The target was an ACB domain-containing protein from Ciliophora.

Target sequence: MTIEEKFNKALNFIKEPPKGHPPVELTNQQKLTFYALFQQAKQGQCKGSQPSRLKIIERAKYDAWKALGNLSKEDSMNKYITELTKIAPNWDLPQPKL

Starting antibody Fv, with each chain numbered sequentially: VH: QVQLQESGPGLVKPSETLSLTCTVSGFSLNGYYWHWVRQAPGKGLEWLGVIDHEGEADYNTPFTSRLTISVDTSKNQFSLKLSSVTAADTAVYYCARVYDYYFDHWGQGTLVTVSS VL: EIVLTQSPDFQSVTPKEKVTITCRASQSLFFGAHWYQQKPDQSPKLLIKHGSTLESGIPSRFSGSGSGTDFTLTINSLEAEDAATYYCQQSSTLPATFGQGTKLEIK

Predicted structure:
């Protein structure tokens, strides 16, 4: 499995966990972390200017992505997978057969 | 102990300007986002706009030409002016606070009636 | 603009029964939806924040669930005092928006 294939599997797990797995409940900080790593993995370094203070969620998302600096796309994928594994250690296991 | 209280005229004539003030007690305006929300009789909640303590404001699209929100940090107040009002602007007007992405405090609301 | 659609618009319910109110967003809500209760002539009151977090002082019979675009408010063992209008709300994107409301009455 390539890093990109494993990363896409991790994305799908967070979006829609397999049957029998409880919903993934993320804190707001964890949501920002996964968002930033996804953007870095897909688009590289954060571009553009910081949003207005009034756009509080957009600004938090920008700041989280900007904070990753020059982290490579591949390293961002690996870090995304690592963070998912911390909260769901068995996420990458095959679905149980009954 | 955070309290928000709306004040202003309860009756406004058509074509005139509706003016309301929200007085905040128990907290400074700094570090929070200050909103106006209204509710027409028997209807749902409608967001009008937001301001921060530095005076940066944003408005719901239908109101961008008629609505001004302002802040006076020395009085710990923020205000709403809605110009060219019609009967459609009759509503209960609420001021509200956001800290952590939701409205955690609301004023009690004040009914403003637009009538001749 | 993110549109929030609640279901049902109105429900008449027997005390002690379970009530489920849904909210569907036209776009994914990054920090989830928030739920408010409003009784006649009162300000809205926060019940649930960030999809599922119960606000301090709110009875445990209230719960929230969901993520992305689909959110649910649940009232287990309804009480007479729960007769009110319920709104979901988002501030993931300005303008902040509310669902149309769900009016809940006790039989």
């Amino acid at each position: 499995m390539t890093i990109e294939e494993k990363f896409n599997k991790a994305l799908n797990f967070i979006k829609e966990p397999p049957k029998g797995h409880p919903p993934v409940e993320l804190t707001n900080q964890q949501k920002l972390t996964f968002y930033a790593l996804f953007q870095q993995a897909k688009q590289g370094q954060c571009k553009g200017s910081q949003p207005s203070r009034l756009k509080i969620i957009e600004r938090a998302k920008y700041d989280a992505w900007k904070a990753l600096g020059n982290l490579s796309k591949e390293d961002s994928m690996n870090k995304y997978i690592t963070e998912l594994t911390k909260i769901a250690p068995n996420w990458d296991l095959p679905q149980p057969k009954l | 102990q955070v309290q928000l209280q709306e004040s202003g005229p309860g009756l406004v004539k058509p074509s005139e300007t509706l003016s309301l003030t929200c007085t905040v007690s128990g907290f400074s305006l700094n570090g929070y986002y200050w909103h106006w929300v209204r509710q027409a009789p028997g209807k749902g909640l409608e967001w009008l706009g937001v301001i921060d303590h530095e005076g940066e404001a944003d408005y719901n699209t239908p109101f961008t030409s008629r609505l001004t929100i302002s802040v006076d940090t020395s009085k710990n107040q923020f205000s709403l002016k809605l110009s060219s009002v019609t009967a459609a602007d009759t509503a209960v007007y609420y001021c509200a606070r956001v800290y952590d992405y939701y409205f955690d405090h609301w004023g009690q609301g004040t009914l403003v009636t637009v009538s001749s | 603009e993110i549109v929030l659609t609640q279901s049902p618009d109105f429900q008449s319910v027997t005390p002690k029964e379970k009530v489920t109110i849904t909210c569907r967003a036209s776009q994914s809500l990054f920090f989830g939806a928030h739920w408010y209760q409003q009784k006649p002539d009162q300000s809205p009151k926060l019940l649930i924040k960030h999809g599922s977090t119960l606000e301090s002082g709110i009875p445990s019979r209230f719960s929230g669930s969901g993520s992305g675009t689909d959110f649910t408010l649940t009232i287990n063992s309804l009480e007479a005092e729960d007769a009110a209008t319920y709104y979901c709300q988002q501030s993931s994107t300005l303008p902040a928006t509310f669902g149309q409301g769900t009016k809940l009455e006790i039989k």

All structures and outcomes described here were predicted by computation, and none was measured at the bench.

## Heavy Ile51Pro

The first mutation put proline in place of heavy Ile51, a CDR-H2 residue with no consistent contact with the target. It brought a large predicted loss, and the complex could no longer be modelled reliably. Proline restricts the backbone and lacks an amide hydrogen, so it may have distorted the segment that presents heavy Val50 and Asp52 to the target.

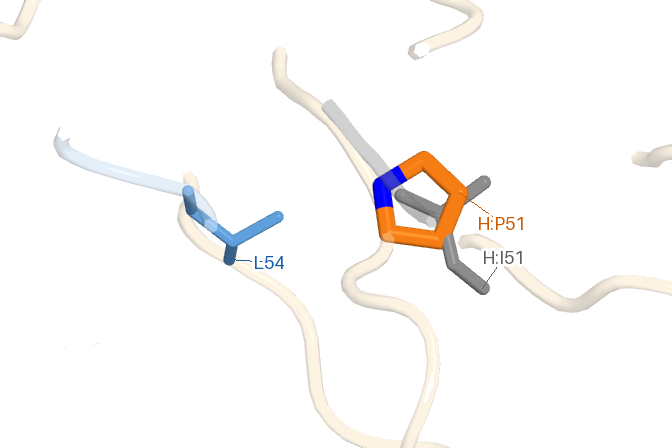
Heavy Ile51Pro is overlaid on the earlier pose near target Leu54, with the old side chain gray, the new one orange and the target blue. Dashes in these pictures mark polar contacts in a single prediction; the text goes by what most predictions agree on, which may be fewer bonds.

## Heavy Tyr101Trp

Heavy Tyr101 in CDR-H3, which rested against target Ile56 and Ile57, was enlarged to tryptophan. The change was predicted to be tolerated, without benefit, and the starting design remained the baseline. The indole kept both isoleucine contacts and reached target Asn28, while heavy Glu54 lost its packing against target Arg53. These small changes may have offset each other.

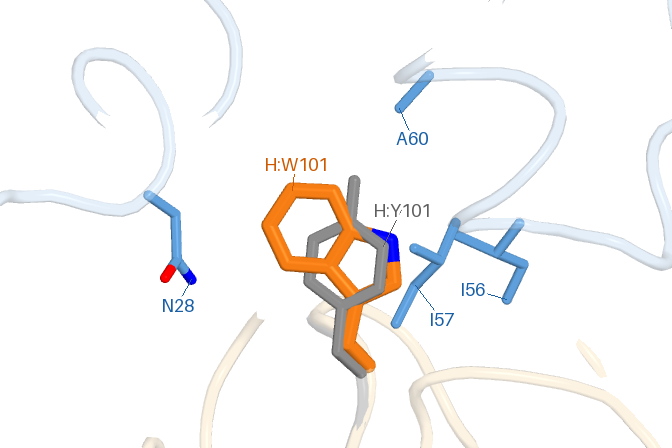
Heavy Tyr101Trp is shown with target Asn28, Ile56, Ile57 and Ala60.

## Light Phe31Gly

In CDR-L1, light Phe31 lay across a helical patch formed by target Asn28, Lys31, Leu32 and Ile57. With glycine there, the variant was predicted to bind far more weakly than the baseline. No dependable binding geometry emerged. Removing the ring probably left the patch uncovered and may also have loosened the loop.

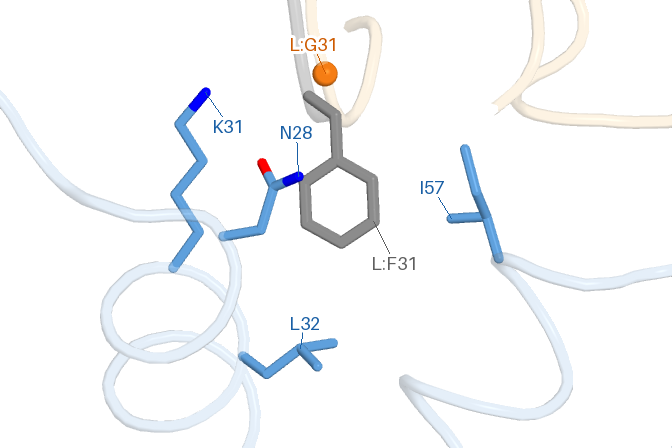
Light Phe31Gly appears beside target Asn28, Lys31, Leu32 and Ile57.

## Light Phe30Asn

Asparagine replaced the neighbouring light Phe30, whose ring touched target Lys31, Leu32, Tyr35, Ile57 and Lys61. The predicted loss was large, and the antibody's placement became uncertain. Those target residues offer plenty of nonpolar surface, including the hydrocarbon stems of the lysines, and a short polar amide was probably a poor partner for it.

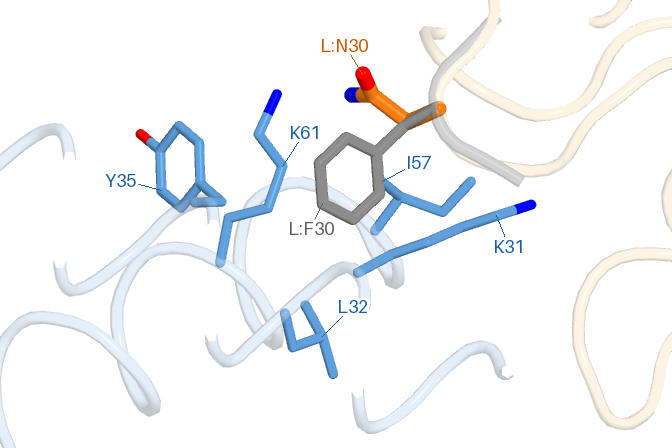
Light Phe30Asn is superimposed on the earlier pose among target Lys31, Leu32, Tyr35, Ile57 and Lys61.

## Light Phe31Ser

This variant put serine where light Phe31 had met target Asn28, Lys31, Leu32 and Ile57. It was predicted to be severely damaging and gave no trustworthy model of the complex. Serine lacks glycine's unusual backbone freedom, so the missing ring seemed a better explanation for both results than flexibility alone.

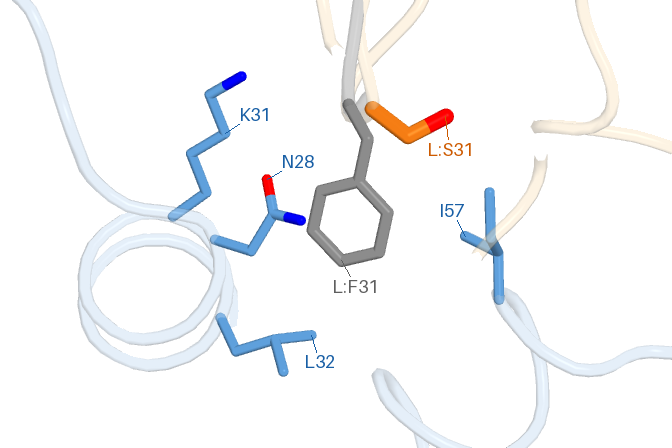
Light Phe31Ser is laid onto the earlier pose beside target Asn28, Lys31, Leu32 and Ile57.

## Light Ser92Gly

Light Ser92 in CDR-L3, which only grazed target Ile57, was trimmed to glycine. This variant was predicted to bind more tightly and became the baseline. Gly92 made glancing contact with both target Ile56 and Ile57, too small a difference to explain the gain by itself. Perhaps removing a hydroxyl beside two nonpolar side chains eased the approach, or glycine let the loop settle more comfortably.

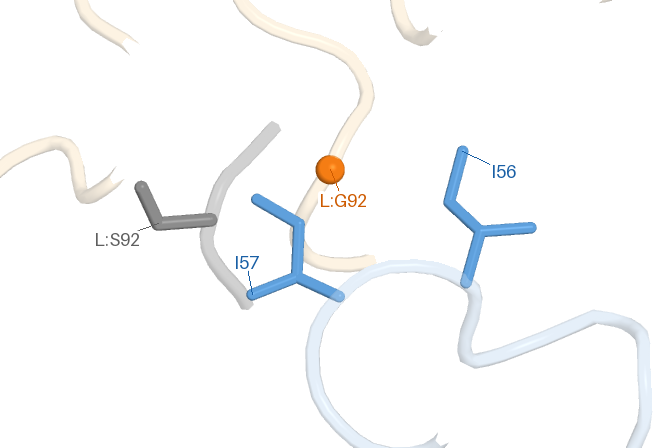
Light Ser92Gly is shown next to target Ile56 and Ile57.

## Heavy His53Asp

With light Gly92 carried forward, aspartate replaced heavy His53, a CDR-H2 residue that made no persistent target contact. Predicted binding was essentially unchanged, and the mutation was not kept. The aspartate did not engage the target either, which suggested that the added charge had no partner within reach.

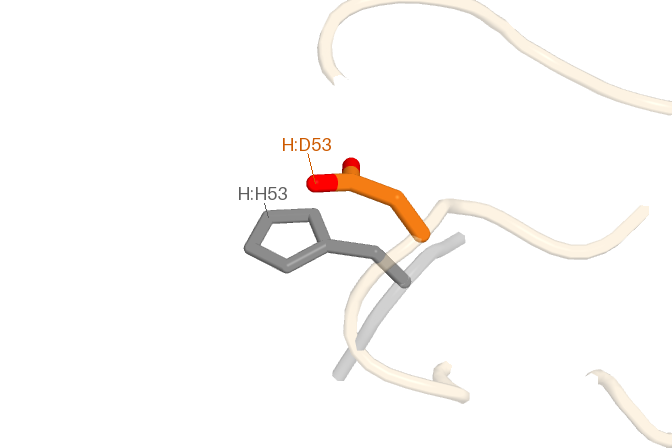
Heavy His53Asp is shown with no target residue near enough to draw.

## Light Gly92Lys

Light Gly92, at the fringe of target Ile56 and Ile57, was changed to lysine. A large predicted loss followed, with no reliable arrangement of the two proteins. A long, charged side chain probably fitted badly beside the isoleucines, where even serine had been less favorable than glycine.

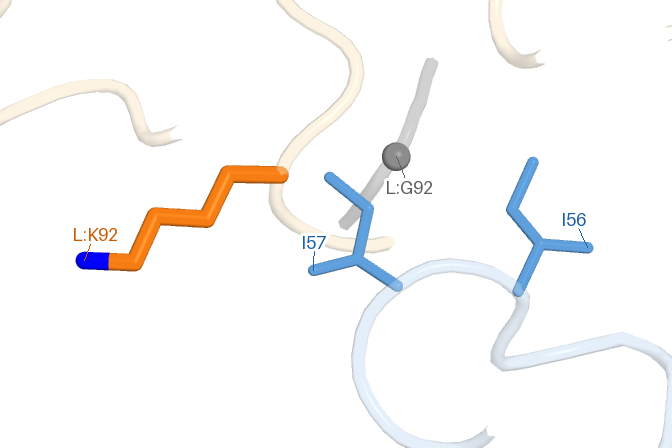
Light Gly92Lys is overlaid on the earlier pose with target Ile56 and Ile57.

## Light Phe31Thr

Threonine took the place of light Phe31 against target Asn28, Lys31, Leu32 and Ile57. The variant was predicted to bind more weakly than the baseline. Thr31 retained only the Asn28 contact, and light Phe30 lost touch with target Tyr35. The branched, methyl-bearing side chain may have preserved some packing that glycine and serine could not, but it appeared too short to span the patch.

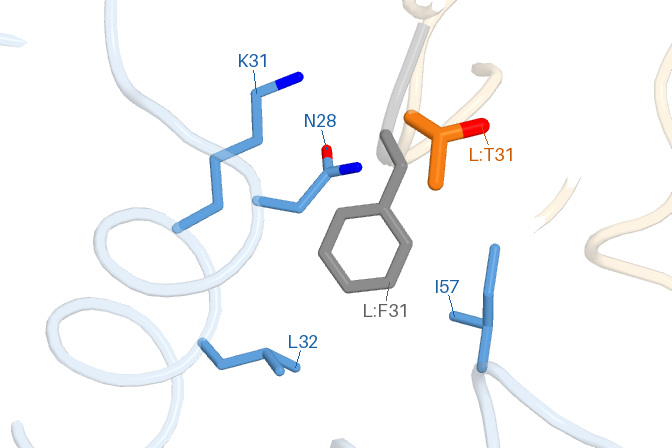
Light Phe31Thr is drawn with target Asn28, Lys31, Leu32 and Ile57.

## Light Gly92Arg

Arginine was substituted for light Gly92, which skimmed target Ile56 and Ile57. The mutation was predicted to be highly damaging, and the antibody could not be placed with confidence. As with lysine, bulk and positive charge arrived together, so either could have been responsible.

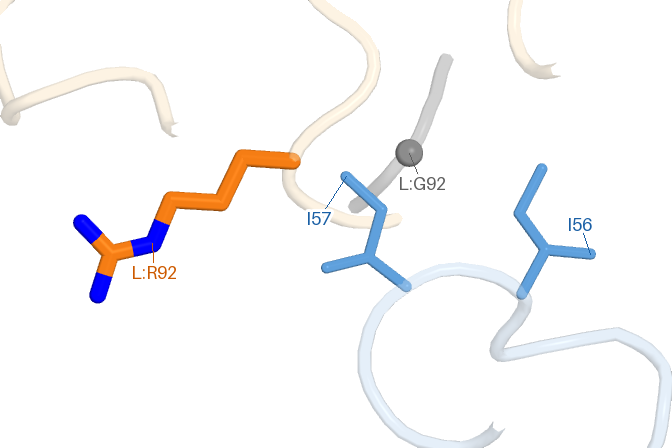
Light Gly92Arg is superimposed on the earlier pose near target Ile56 and Ile57.

## Heavy Asp58Tyr

Heavy Asp58 in CDR-H2, in marginal contact with target Leu54, became tyrosine. The exchange was predicted to be neutral, leaving the baseline as it was. Despite its size, the tyrosine also just brushed Leu54. The position was probably too peripheral for either charge or aromatic surface to matter much.

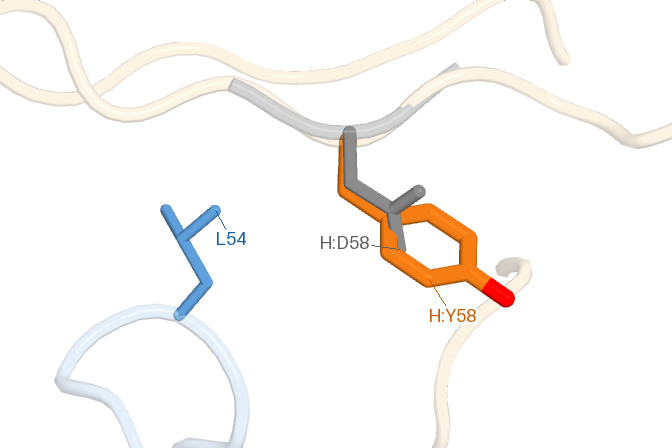
Heavy Asp58Tyr appears alongside target Leu54.

## Light Phe31His

Here histidine replaced light Phe31, setting a different ring against target Asn28, Lys31, Leu32 and Ile57. Binding was predicted to be much weaker, and no convincing complex formed in the model. Imidazole is smaller and more polar than a phenyl ring. Together with the glycine, serine and threonine results, this suggested that the patch needed a broad hydrophobic face, and that aromaticity alone was insufficient.

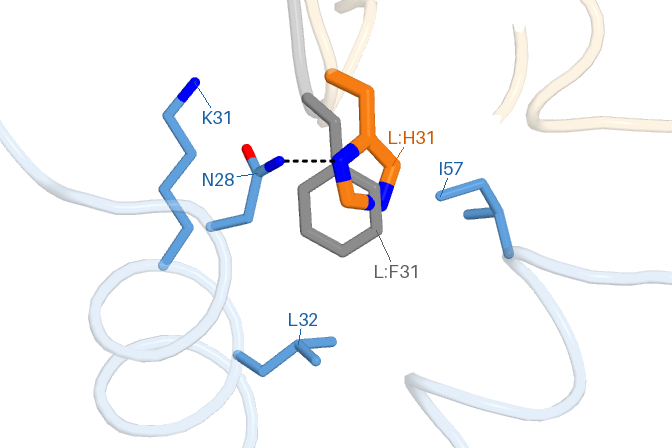
Light Phe31His is shown with target Asn28, Lys31, Leu32 and Ile57.

## Light Phe30Ile

In the baseline, light Phe30 made a backbone hydrogen bond to target Lys31 and nestled among Lys31, Leu32, Tyr35, Ile57 and Lys61. Changing it to isoleucine produced a large predicted loss and left the binding geometry unresolved. Since both asparagine and isoleucine fared badly, hydrophobicity alone seemed not to be enough. The reach and flat shape of the ring probably mattered too.

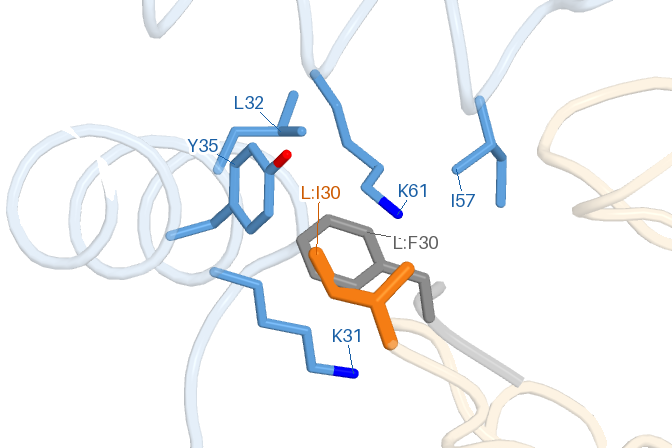
Light Phe30Ile is drawn among target Lys31, Leu32, Tyr35, Ile57 and Lys61.

## Heavy Glu56Tyr

Tyrosine replaced heavy Glu56, a CDR-H2 residue that hydrogen-bonded to target Ser52 and leaned on Leu54. This was predicted to be damaging, and glutamate stayed. The tyrosine lay against target Arg53 and kept neither earlier contact. Its new packing apparently did not repay the loss of a well-placed hydrogen bond and the contact with Leu54.

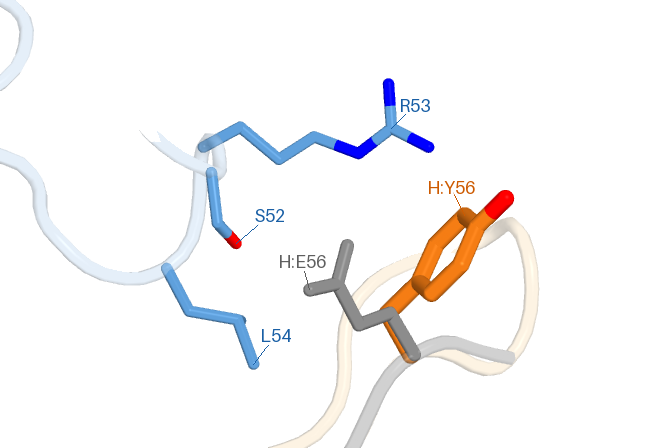
Heavy Glu56Tyr is shown beside target Ser52, Arg53 and Leu54.

## Heavy Tyr33Leu

Heavy Tyr33 in CDR-H1 hydrogen-bonded to the backbone of target Arg53 and contacted Arg53, Leu54 and Ile56. Replacing it with leucine gave a predicted gain over the baseline, and the mutation was kept. Leu33 touched only target Leu54, so the contacts did not readily explain the result. A compact aliphatic side chain may have fitted that leucine better, or allowed the rest of the interface to seat more easily.

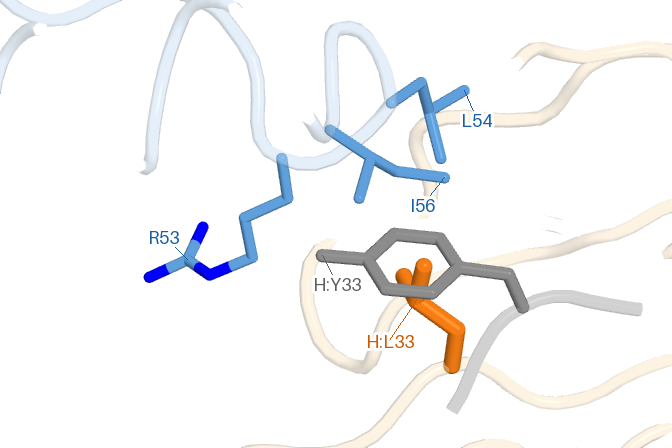
Heavy Tyr33Leu appears with target Arg53, Leu54 and Ile56.

## The final design

The best design overall carried light Ser92Gly + heavy Tyr33Leu. It showed a large predicted gain over the start, although its modelled interface was only moderately confident.

Final sequence: VH: QVQLQESGPGLVKPSETLSLTCTVSGFSLNGYLWHWVRQAPGKGLEWLGVIDHEGEADYNTPFTSRLTISVDTSKNQFSLKLSSVTAADTAVYYCARVYDYYFDHWGQGTLVTVSS VL: EIVLTQSPDFQSVTPKEKVTITCRASQSLFFGAHWYQQKPDQSPKLLIKHGSTLESGIPSRFSGSGSGTDFTLTINSLEAEDAATYYCQQSGTLPATFGQGTKLEIK

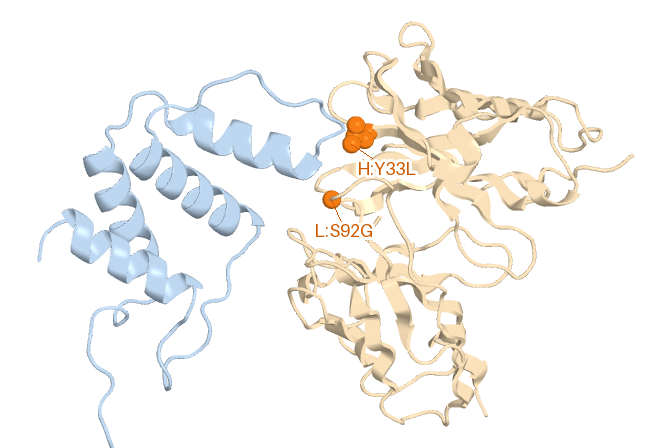
The whole final complex is shown with the target pale blue, the antibody pale orange and the side chains that differ from the start as orange spheres.

## What the predictions favored

On the target's helices, the predictions favored broad, nonpolar rings at light positions 30 and 31. In the final model, light Phe30 covered target Lys31, Leu32, Ile57 and Lys61, while light Phe31 met Asn28 and Ile57. Nearby, glycine was the best residue tried at light 92, and heavy 101 accepted either tyrosine or tryptophan against target Ile56.

On the target's loop, they favored aliphatic packing around Leu54, supplied by heavy Leu33, heavy Val50 and light Leu94. Acidic side chains bordered this cluster, with heavy Glu56 hydrogen-bonded to target Ser52 and heavy Glu54 in a salt bridge with Arg53. Of these positions, only heavy 33 and 56 were mutated, so the case for the others rested on modelled contacts alone.

The mutations at heavy 53 and 58 offered no predicted benefit. The changes to avoid, according to the predictions, were smaller or more polar replacements for either CDR-L1 phenylalanine, long basic side chains at light 92, tyrosine at heavy 56 and proline at heavy 51.